# Fitting a two-helix minibinder to an archaeal initiation factor

A single phenylalanine sits in a loop on the target, the only aromatic residue in a site made mostly of polar and charged side chains. The target is translation initiation factor 2 subunit beta, from an unclassified Candidatus Bathyarchaeota archaeon.

Target sequence: MEKDYKTMLDRAYSKLPEDSGPADRFSIPRADVRQVGRRSVIVNFGEIAEALRRDPEHLMKFILNETATRGTRDGGRAMLQGKFNAETIRNIVEIYTNRYVICPVCGRPDTHMVKDRRLTFLQCDACGARSSIGKA

Starting binder: GNMSKAERRAELAFLRRREAALVRRYRRVAAENAGNPKAEKLLRSIAESIRNAREDREEEERALQ

Here is the predicted structure of the unmutated complex.
Amino acid sequence: MEKDYKTMLDRAYSKLPEDSGPADRFSIPRADVRQVGRRSVIVNFGEIAEALRRDPEHLMKFILNETATRGTRDGGRAMLQGKFNAETIRNIVEIYTNRYVICPVCGRPDTHMVKDRRLTFLQCDACGARSSIGKA
Amino acid sequence: GNMSKAERRAELAFLRRREAALVRRYRRVAAENAGNPKAEKLLRSIAESIRNAREDREEEERALQ
């Protein structure tokens, strides 16, 4: 209950600089969010998607769902309707990472998504675990 | 061009959904981080996003007058 957040935070931080092979290369850029009028621009969106090794469209849909807003991608940037500060966007990216990138068994980020019928699984290349994500 | 009334109502509905979703996010984060002082900066950030969403919704409501 109260411990779920500590577990999630410990999972995210304790998995950074593990002695896993790509630990240094799995440094996720912090979202650089700028306000332009009534819109928010994630300037380094493409770099974040690249660091996560995930389809930028999948990441974008997650961000739009979590913020319940409209947006588009343009030149490696993500443009969102509404004013969202960087801390909010960074938290959304962190949740995405923990849900869709970090193996829940070994904690390594060496994973990819596998679709099987209507279900999506997280396949870990380091420990071999296959974990259900449900609907992706 | 100018938005029709139907388009303005749709925009208002969208803004209301966004505001509600941010409130639900705030509640979720607060419940998941009960008693965790490290979450205070994040909660303030989400609250600011809610304030901005409310301002956008209120502006659109005024445009429908």

None of these binders has been made or tested; all structures and binding effects are predictions.

The binder's first helix lies against target Ala68, Thr69, Arg70 and that phenylalanine, Phe84. Its second helix runs past target Asn85, Glu87 and Thr88 toward Arg38. Each design applies script-chosen changes to the baseline, the best binder so far.

## Along the second helix

Problem 1: What do Ala34Lys, Ser45Glu and Asn52Glu do together? Binder Ala34 sits in a loop without a steady partner, Ser45 hydrogen-bonds to target Asn85 and Thr88, and Asn52 rests against target Lys83.

Solution: The combination is predicted to be very harmful. The binder has no reliable placement, perhaps because glutamate is too long for the serine's close hydrogen bonds.

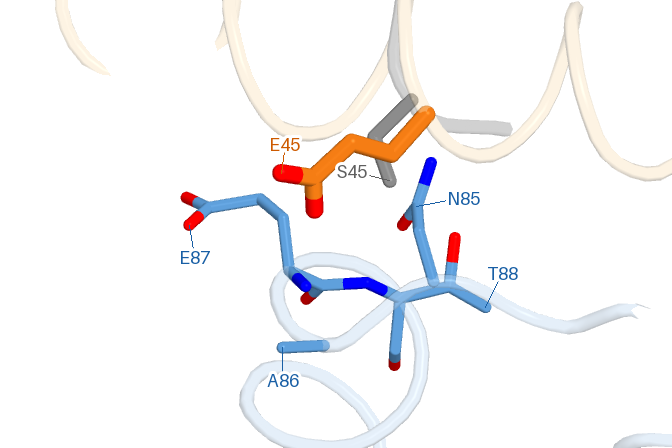
Ser45Glu overlaid on the baseline pose, with the old side chain gray, the new one orange, and target Asn85, Ala86, Glu87 and Thr88 blue. Each close-up shows one of several predicted models, with close polar atoms joined by dashes; the discussion ignores those that don't recur across predictions.

Problem 2: How about Ala10Glu, Lys41Arg and Ala47Arg? Neither alanine holds a steady contact, while binder Lys41 leans on target Glu87.

Solution: These changes are predicted to be helpful, and all three enter the baseline. Binder Arg41 keeps the packing and adds a salt bridge to target Glu87. Its broad charged tip may reach the carboxylate more easily, though the other changes could contribute without steady contacts.

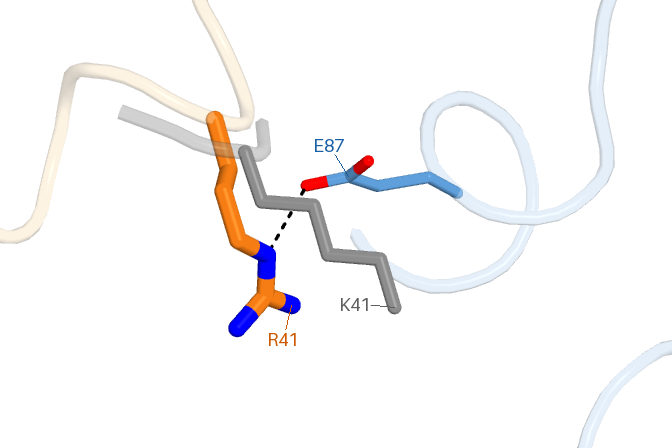
Lys41Arg beside target Glu87.

## Across the two-helix face

Problem 3: What follows from Phe14Gln and Arg18Ile in the first helix? Binder Phe14 lies against target Thr69 and Arg70. Binder Arg18 covers target Ala68 and Thr69 and hydrogen-bonds to the Gln81 backbone.

Solution: The predicted effect is very harmful, and the docking becomes uncertain. Glutamine lacks the ring's surface and isoleucine's side chain cannot hydrogen-bond, so either loss could be responsible.

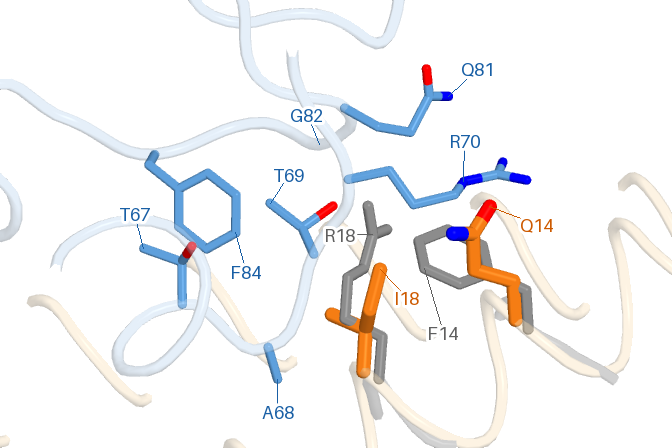
Arg18Ile and Phe14Gln overlaid on the baseline pose near target Ala68, Thr69, Arg70 and Gln81.

Problem 4: What happens with Arg41Lys and Ser45Glu? The arginine pairs with target Glu87, and the serine bonds to target Asn85 and Thr88.

Solution: This pair is predicted to be harmful, with no dependable binding geometry. Lysine made no salt bridge here in the starting binder, and the new glutamate may be repelled by target Glu87.

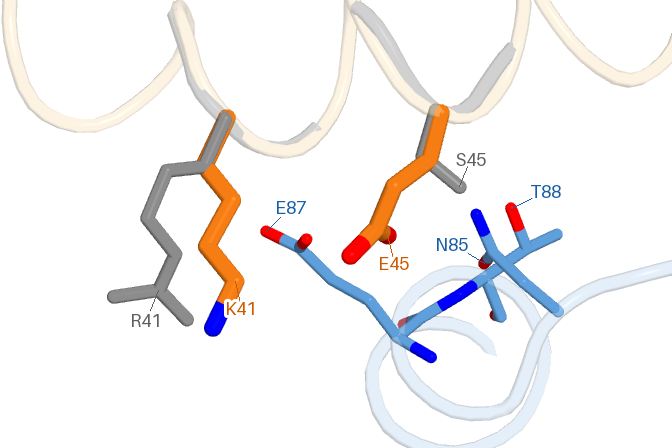
Ser45Glu and Arg41Lys overlaid on the baseline pose near target Asn85, Glu87 and Thr88.

Problem 5: How do Phe14Leu and Ser45Gly fare? The ring covers target Thr69 and Arg70, while the serine engages target Asn85, Glu87 and Thr88.

Solution: Together they are predicted to be harmful, leaving the binder's position unclear. Leucine offers less flat surface, and glycine removes a hydroxyl and may loosen the helix.

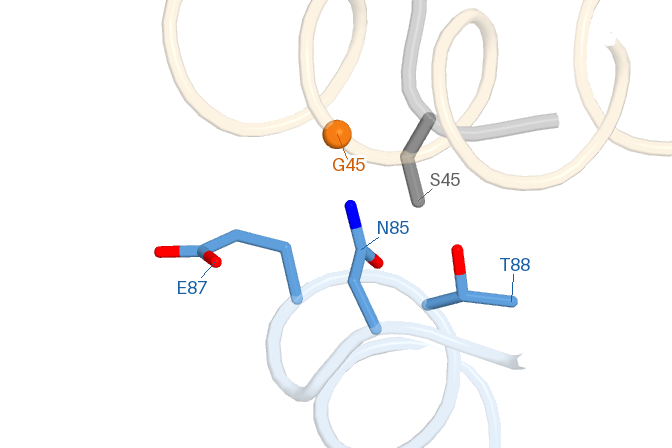
Ser45Gly beside target Asn85, Glu87 and Thr88.

Problem 6: What comes of Phe14Glu, Ile46Val and Asn52Asp? Binder Phe14 meets target Thr69 and Arg70, Ile46 grazes target Thr88, and Asn52 touches target Lys83.

Solution: The set is predicted to be very harmful, and no convincing complex emerges. Both new acids could in principle pair with basic target residues, but that apparently cannot make up for lost packing.

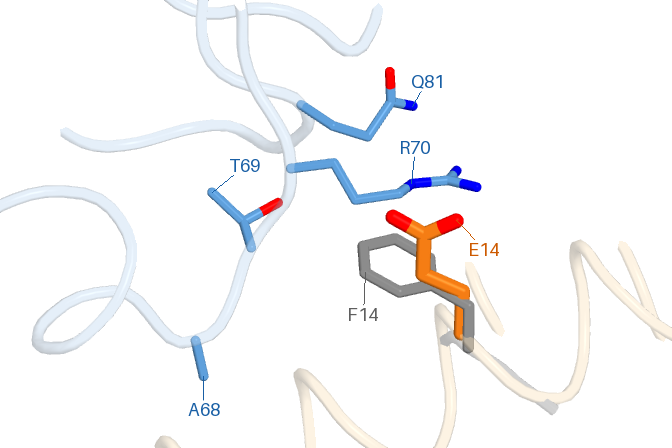
Phe14Glu overlaid on the baseline pose near target Thr69, Arg70 and Gln81.

Problem 7: What about Arg18Phe, Ala21Ile and Asp56His? The arginine bonds to the target's Gln81 backbone, the alanine brushes target Ala68, and the aspartate pairs with target Arg38.

Solution: A very harmful effect is predicted, with the binder's orientation unresolved. Giving up a hydrogen-bond donor and a charge pair is a plausible cause, and isoleucine may add crowding.

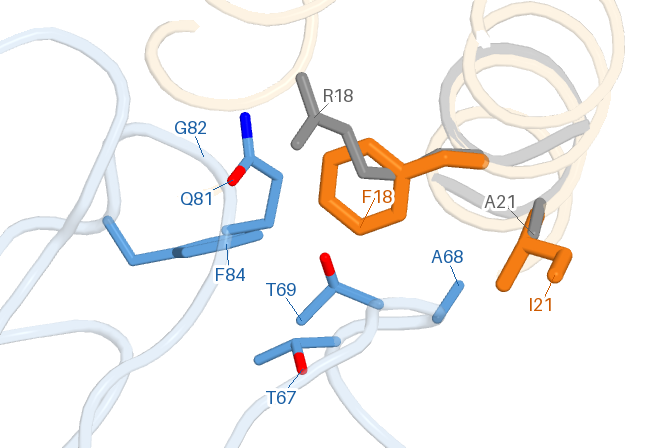
Arg18Phe and Ala21Ile overlaid on the baseline pose near target Ala68, Thr69, Gln81 and Phe84.

Problem 8: Where do Phe14Leu and Leu22Lys lead? Binder Phe14 rests on target Thr69 and Arg70, and binder Leu22 on target Phe84.

Solution: They are predicted to be very harmful, and the fit is uncertain. The penalty exceeds that of Phe14Leu with Ser45Gly, hinting that a charged lysine is a poor neighbor for the target's aromatic ring.

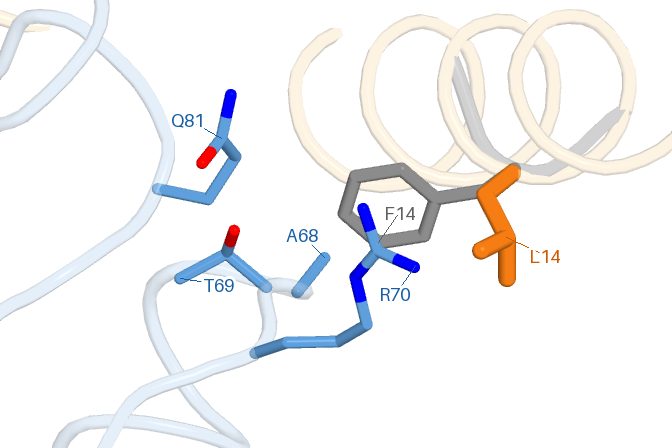
Phe14Leu overlaid on the baseline pose near target Thr69, Arg70 and Gln81.

## Polar contacts and their neighbors

Problem 9: What is the effect of Ala21Gln and Arg25Asn? The alanine just reaches target Ala68, and the arginine forms a salt bridge with target Glu66.

Solution: The changes are predicted to be harmful. No trustworthy arrangement appears, possibly because asparagine is short and neutral and cannot replace the salt bridge.

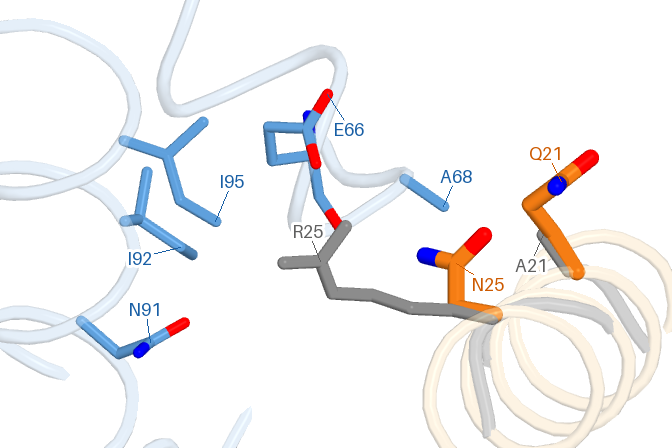
Arg25Asn and Ala21Gln overlaid on the baseline pose near target Glu66, Ala68 and Asn91.

Problem 10: How does the binder respond to Arg18Lys, Ala21Met and Leu42Thr? The arginine bonds to the target's Gln81 backbone, the alanine skims target Ala68, and the leucine contacts target Asn91.

Solution: This trio is predicted to be very harmful and leaves the docking in doubt. Lysine keeps the charge, so arginine's shape and extra hydrogen-bond donors may matter, although the other changes could also explain the loss.

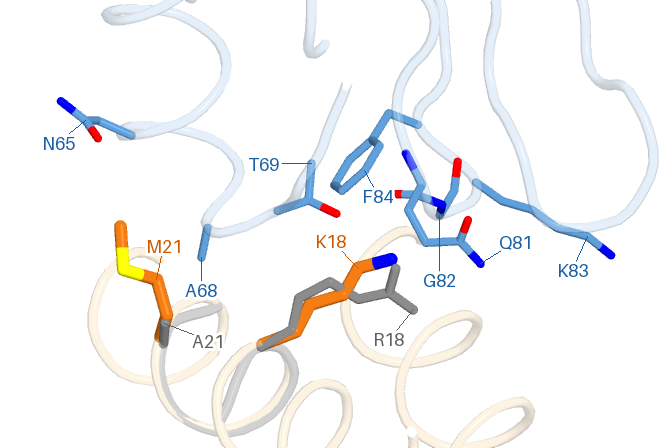
Arg18Lys and Ala21Met overlaid on the baseline pose near target Ala68, Thr69 and Gln81.

Problem 11: What do Phe14Met and Arg41Val bring? The ring sits on target Thr69 and Arg70, and the arginine pairs with target Glu87.

Solution: Their predicted effect is very harmful, with no settled binding mode. Flexible methionine may be a poor substitute for a flat ring, while valine is uncharged and less suited to a helix.

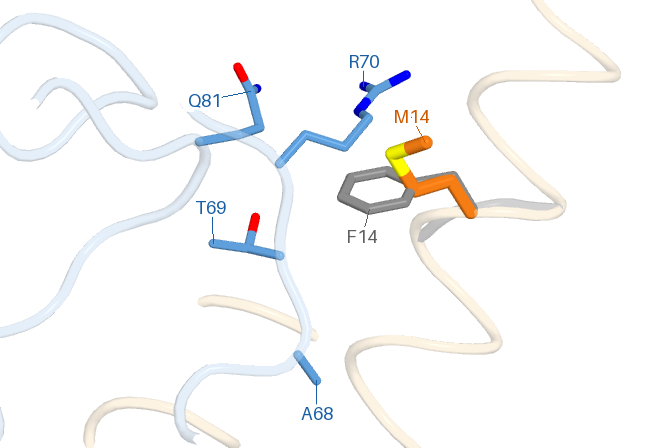
Phe14Met overlaid on the baseline pose near target Thr69, Arg70 and Gln81.

Problem 12: What happens with Glu48Arg and Glu59Val on the second helix? Binder Glu48 hydrogen-bonds to target Asn85, and binder Glu59 lightly touches target Arg38.

Solution: The pair is predicted to be very harmful, and the binder cannot be placed reliably. This stretch faces target Arg38 and Lys83, so making it more positive probably works against it.

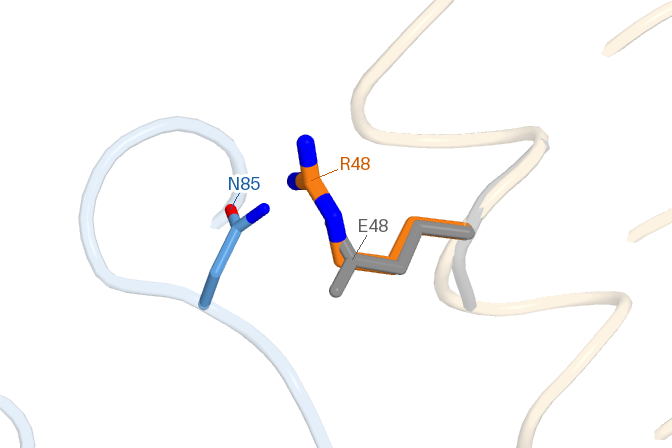
Glu48Arg overlaid on the baseline pose near target Asn85.

## Around the target's Asn85 and Glu87

Problem 13: How do Glu40Ala and Ser49Asp fare? Binder Glu40 has no steady partner, while binder Ser49 lies against target Phe84.

Solution: They are predicted to be very helpful, and both join the baseline. Binder Asp49 still touches target Phe84 and adds hydrogen bonds to target Thr88 and to Asn85, including its backbone. Aspartate suits such donors at the start of a helix, making it the likelier contributor, since binder Ala40 has no steady contact; neither change is tried alone. Elsewhere, binder Arg18 gains a hydrogen bond to target Thr69, Ser45 loses one to target Asn85, and Asp56 stops packing against target Arg38.

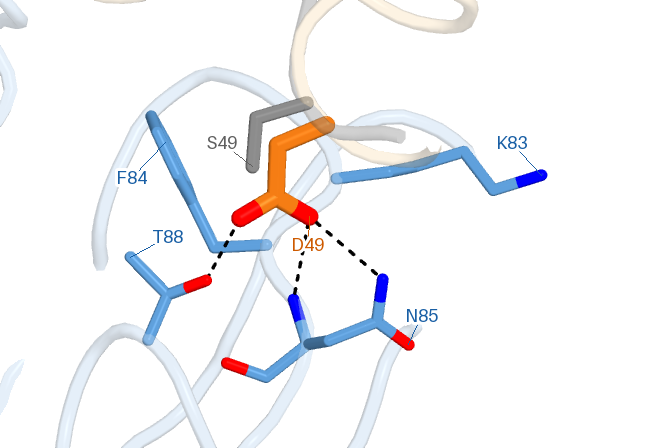
Ser49Asp beside target Lys83, Phe84, Asn85 and Thr88.

Problem 14: What follows from Phe14Asn, Arg41Gly and Leu42Arg? The ring contacts target Thr69 and Arg70, the arginine target Glu87, and the leucine target Glu87 and Asn91.

Solution: The combination is predicted to be very harmful, yielding no credible complex. Packing is probably lost on both helices at once.

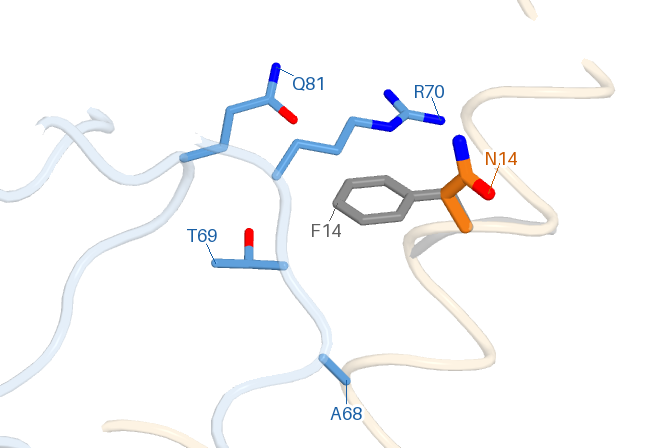
Phe14Asn overlaid on the baseline pose near target Thr69, Arg70 and Gln81.

Problem 15: What about Phe14Met, Leu42Phe and Asp49Thr? Binder Phe14 covers target Thr69 and Arg70, Leu42 meets target Glu87 and Asn91, and Asp49 bonds to target Asn85 and Thr88.

Solution: A very harmful effect is predicted, and the geometry is uncertain. Threonine's single hydroxyl is unlikely to reproduce the carboxylate's hydrogen bonds, though the two packing changes may share the blame.

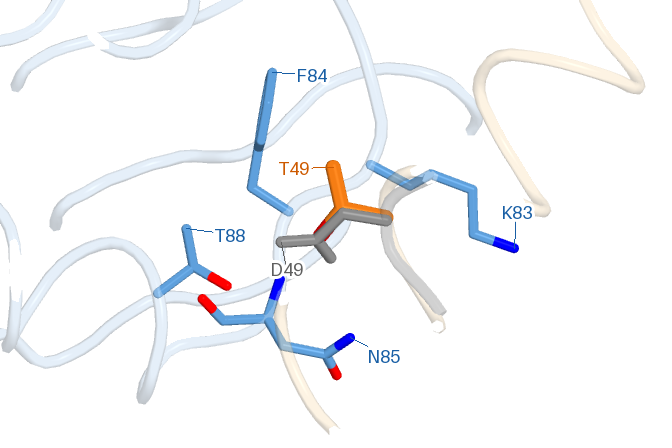
Asp49Thr overlaid on the baseline pose near target Phe84, Asn85 and Thr88.

## The first helix's charged side chains

Problem 16: What do Glu10His and Arg28Pro do? The glutamate grazes target Arg70, and the arginine forms a salt bridge with target Glu66.

Solution: These changes are predicted to be harmful. Neither new residue holds a steady contact. Hydrogen bonds from binder Arg18 to target Thr69 and from binder Ser45 to target Thr88 disappear, although Leu22 now touches target Thr67 and Ser45 rests on target Asn85. Proline may distort the helix and shift the interface.

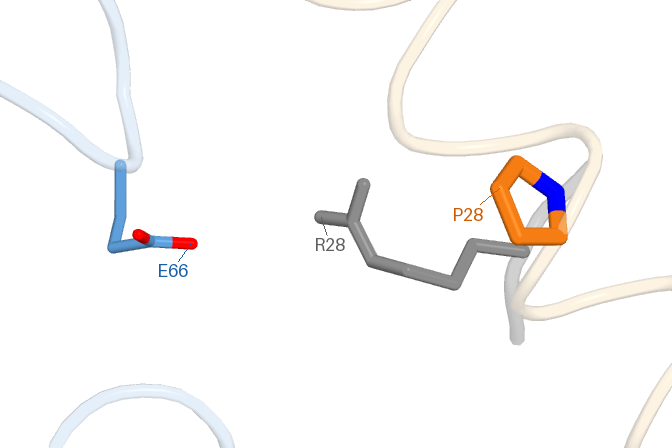
Arg28Pro beside target Glu66.

Problem 17: Where do Glu11Tyr and Arg18Met lead? The glutamate pairs with target Arg70, and the arginine bonds to target Thr69 and the Gln81 backbone.

Solution: The pair is predicted to be very harmful. Binder Tyr11 hydrogen-bonds to target Gln81, Met18 lies against target Gly82 and Phe84, and binder Asp56 and Glu60 gain contacts with target Arg38. These apparently fail to repay the lost salt bridge and hydrogen bonds.

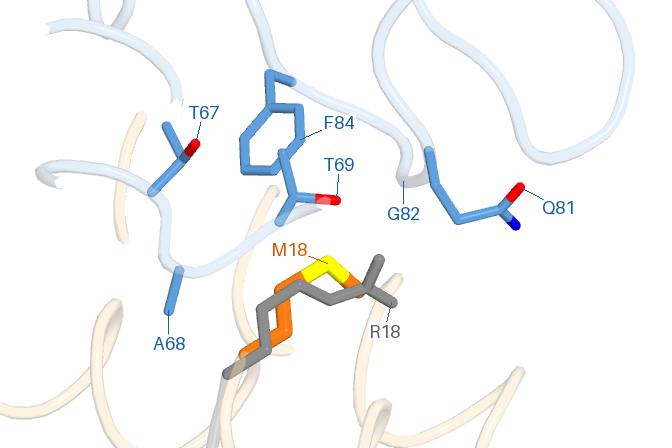
Arg18Met beside target Ala68, Thr69, Gln81, Gly82 and Phe84.

Problem 18: What comes of Glu10Phe, Glu11Tyr and Arg25Asn? Binder Glu10 brushes target Arg70, and Glu11 pairs with it. Binder Arg25 engages target Glu66, Asn91 and Ile92.

Solution: The predicted effect is very harmful, with no reliable placement. Removing charged partners for both target Arg70 and Glu66 is a likely reason.

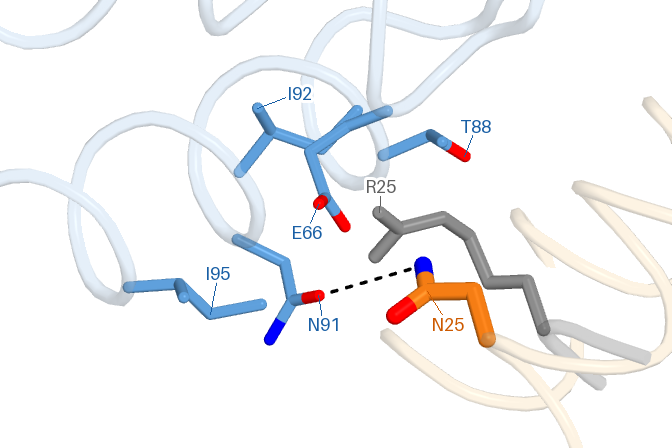
Arg25Asn beside target Glu66, Asn91 and Ile92.

## The whole interface

The best design is design 13, which carries Ala10Glu, Glu40Ala, Lys41Arg, Ala47Arg and Ser49Asp and is predicted to be far better than the start.

Final binder: GNMSKAERREELAFLRRREAALVRRYRRVAAENAGNPKAARLLRSIREDIRNAREDREEEERALQ

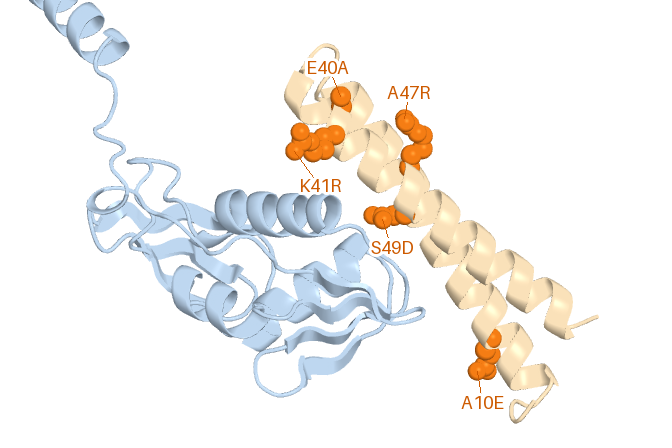
The final complex, with the target pale blue, the binder pale orange and side chains that differ from the start as orange spheres.

Because changes always come in groups, preferences at single positions are inferences. On the binder's first helix, the predictions favor phenylalanine at 14 against target Thr69 and Arg70, arginine at 18 reaching the target's Gln81 backbone, and leucine at 22 against target Phe84. Complementary charges flank them: binder Glu11 for target Arg70, and binder Arg25 and Arg28 for target Glu66.

On the second helix, they favor short polar side chains, Asp49 and Ser45, facing target Asn85 and Thr88. Binder Arg41 and Leu42 supply packing against target Glu87, while binder Glu48 and Glu59 offer acids to target Asn85 and Arg38, respectively.

The predictions argue against replacing binder Phe14 or Arg18, even with similar residues, and against glutamate at 45, lysine at 22, stripping away charge pairs, or putting glycine or proline at helical contact positions.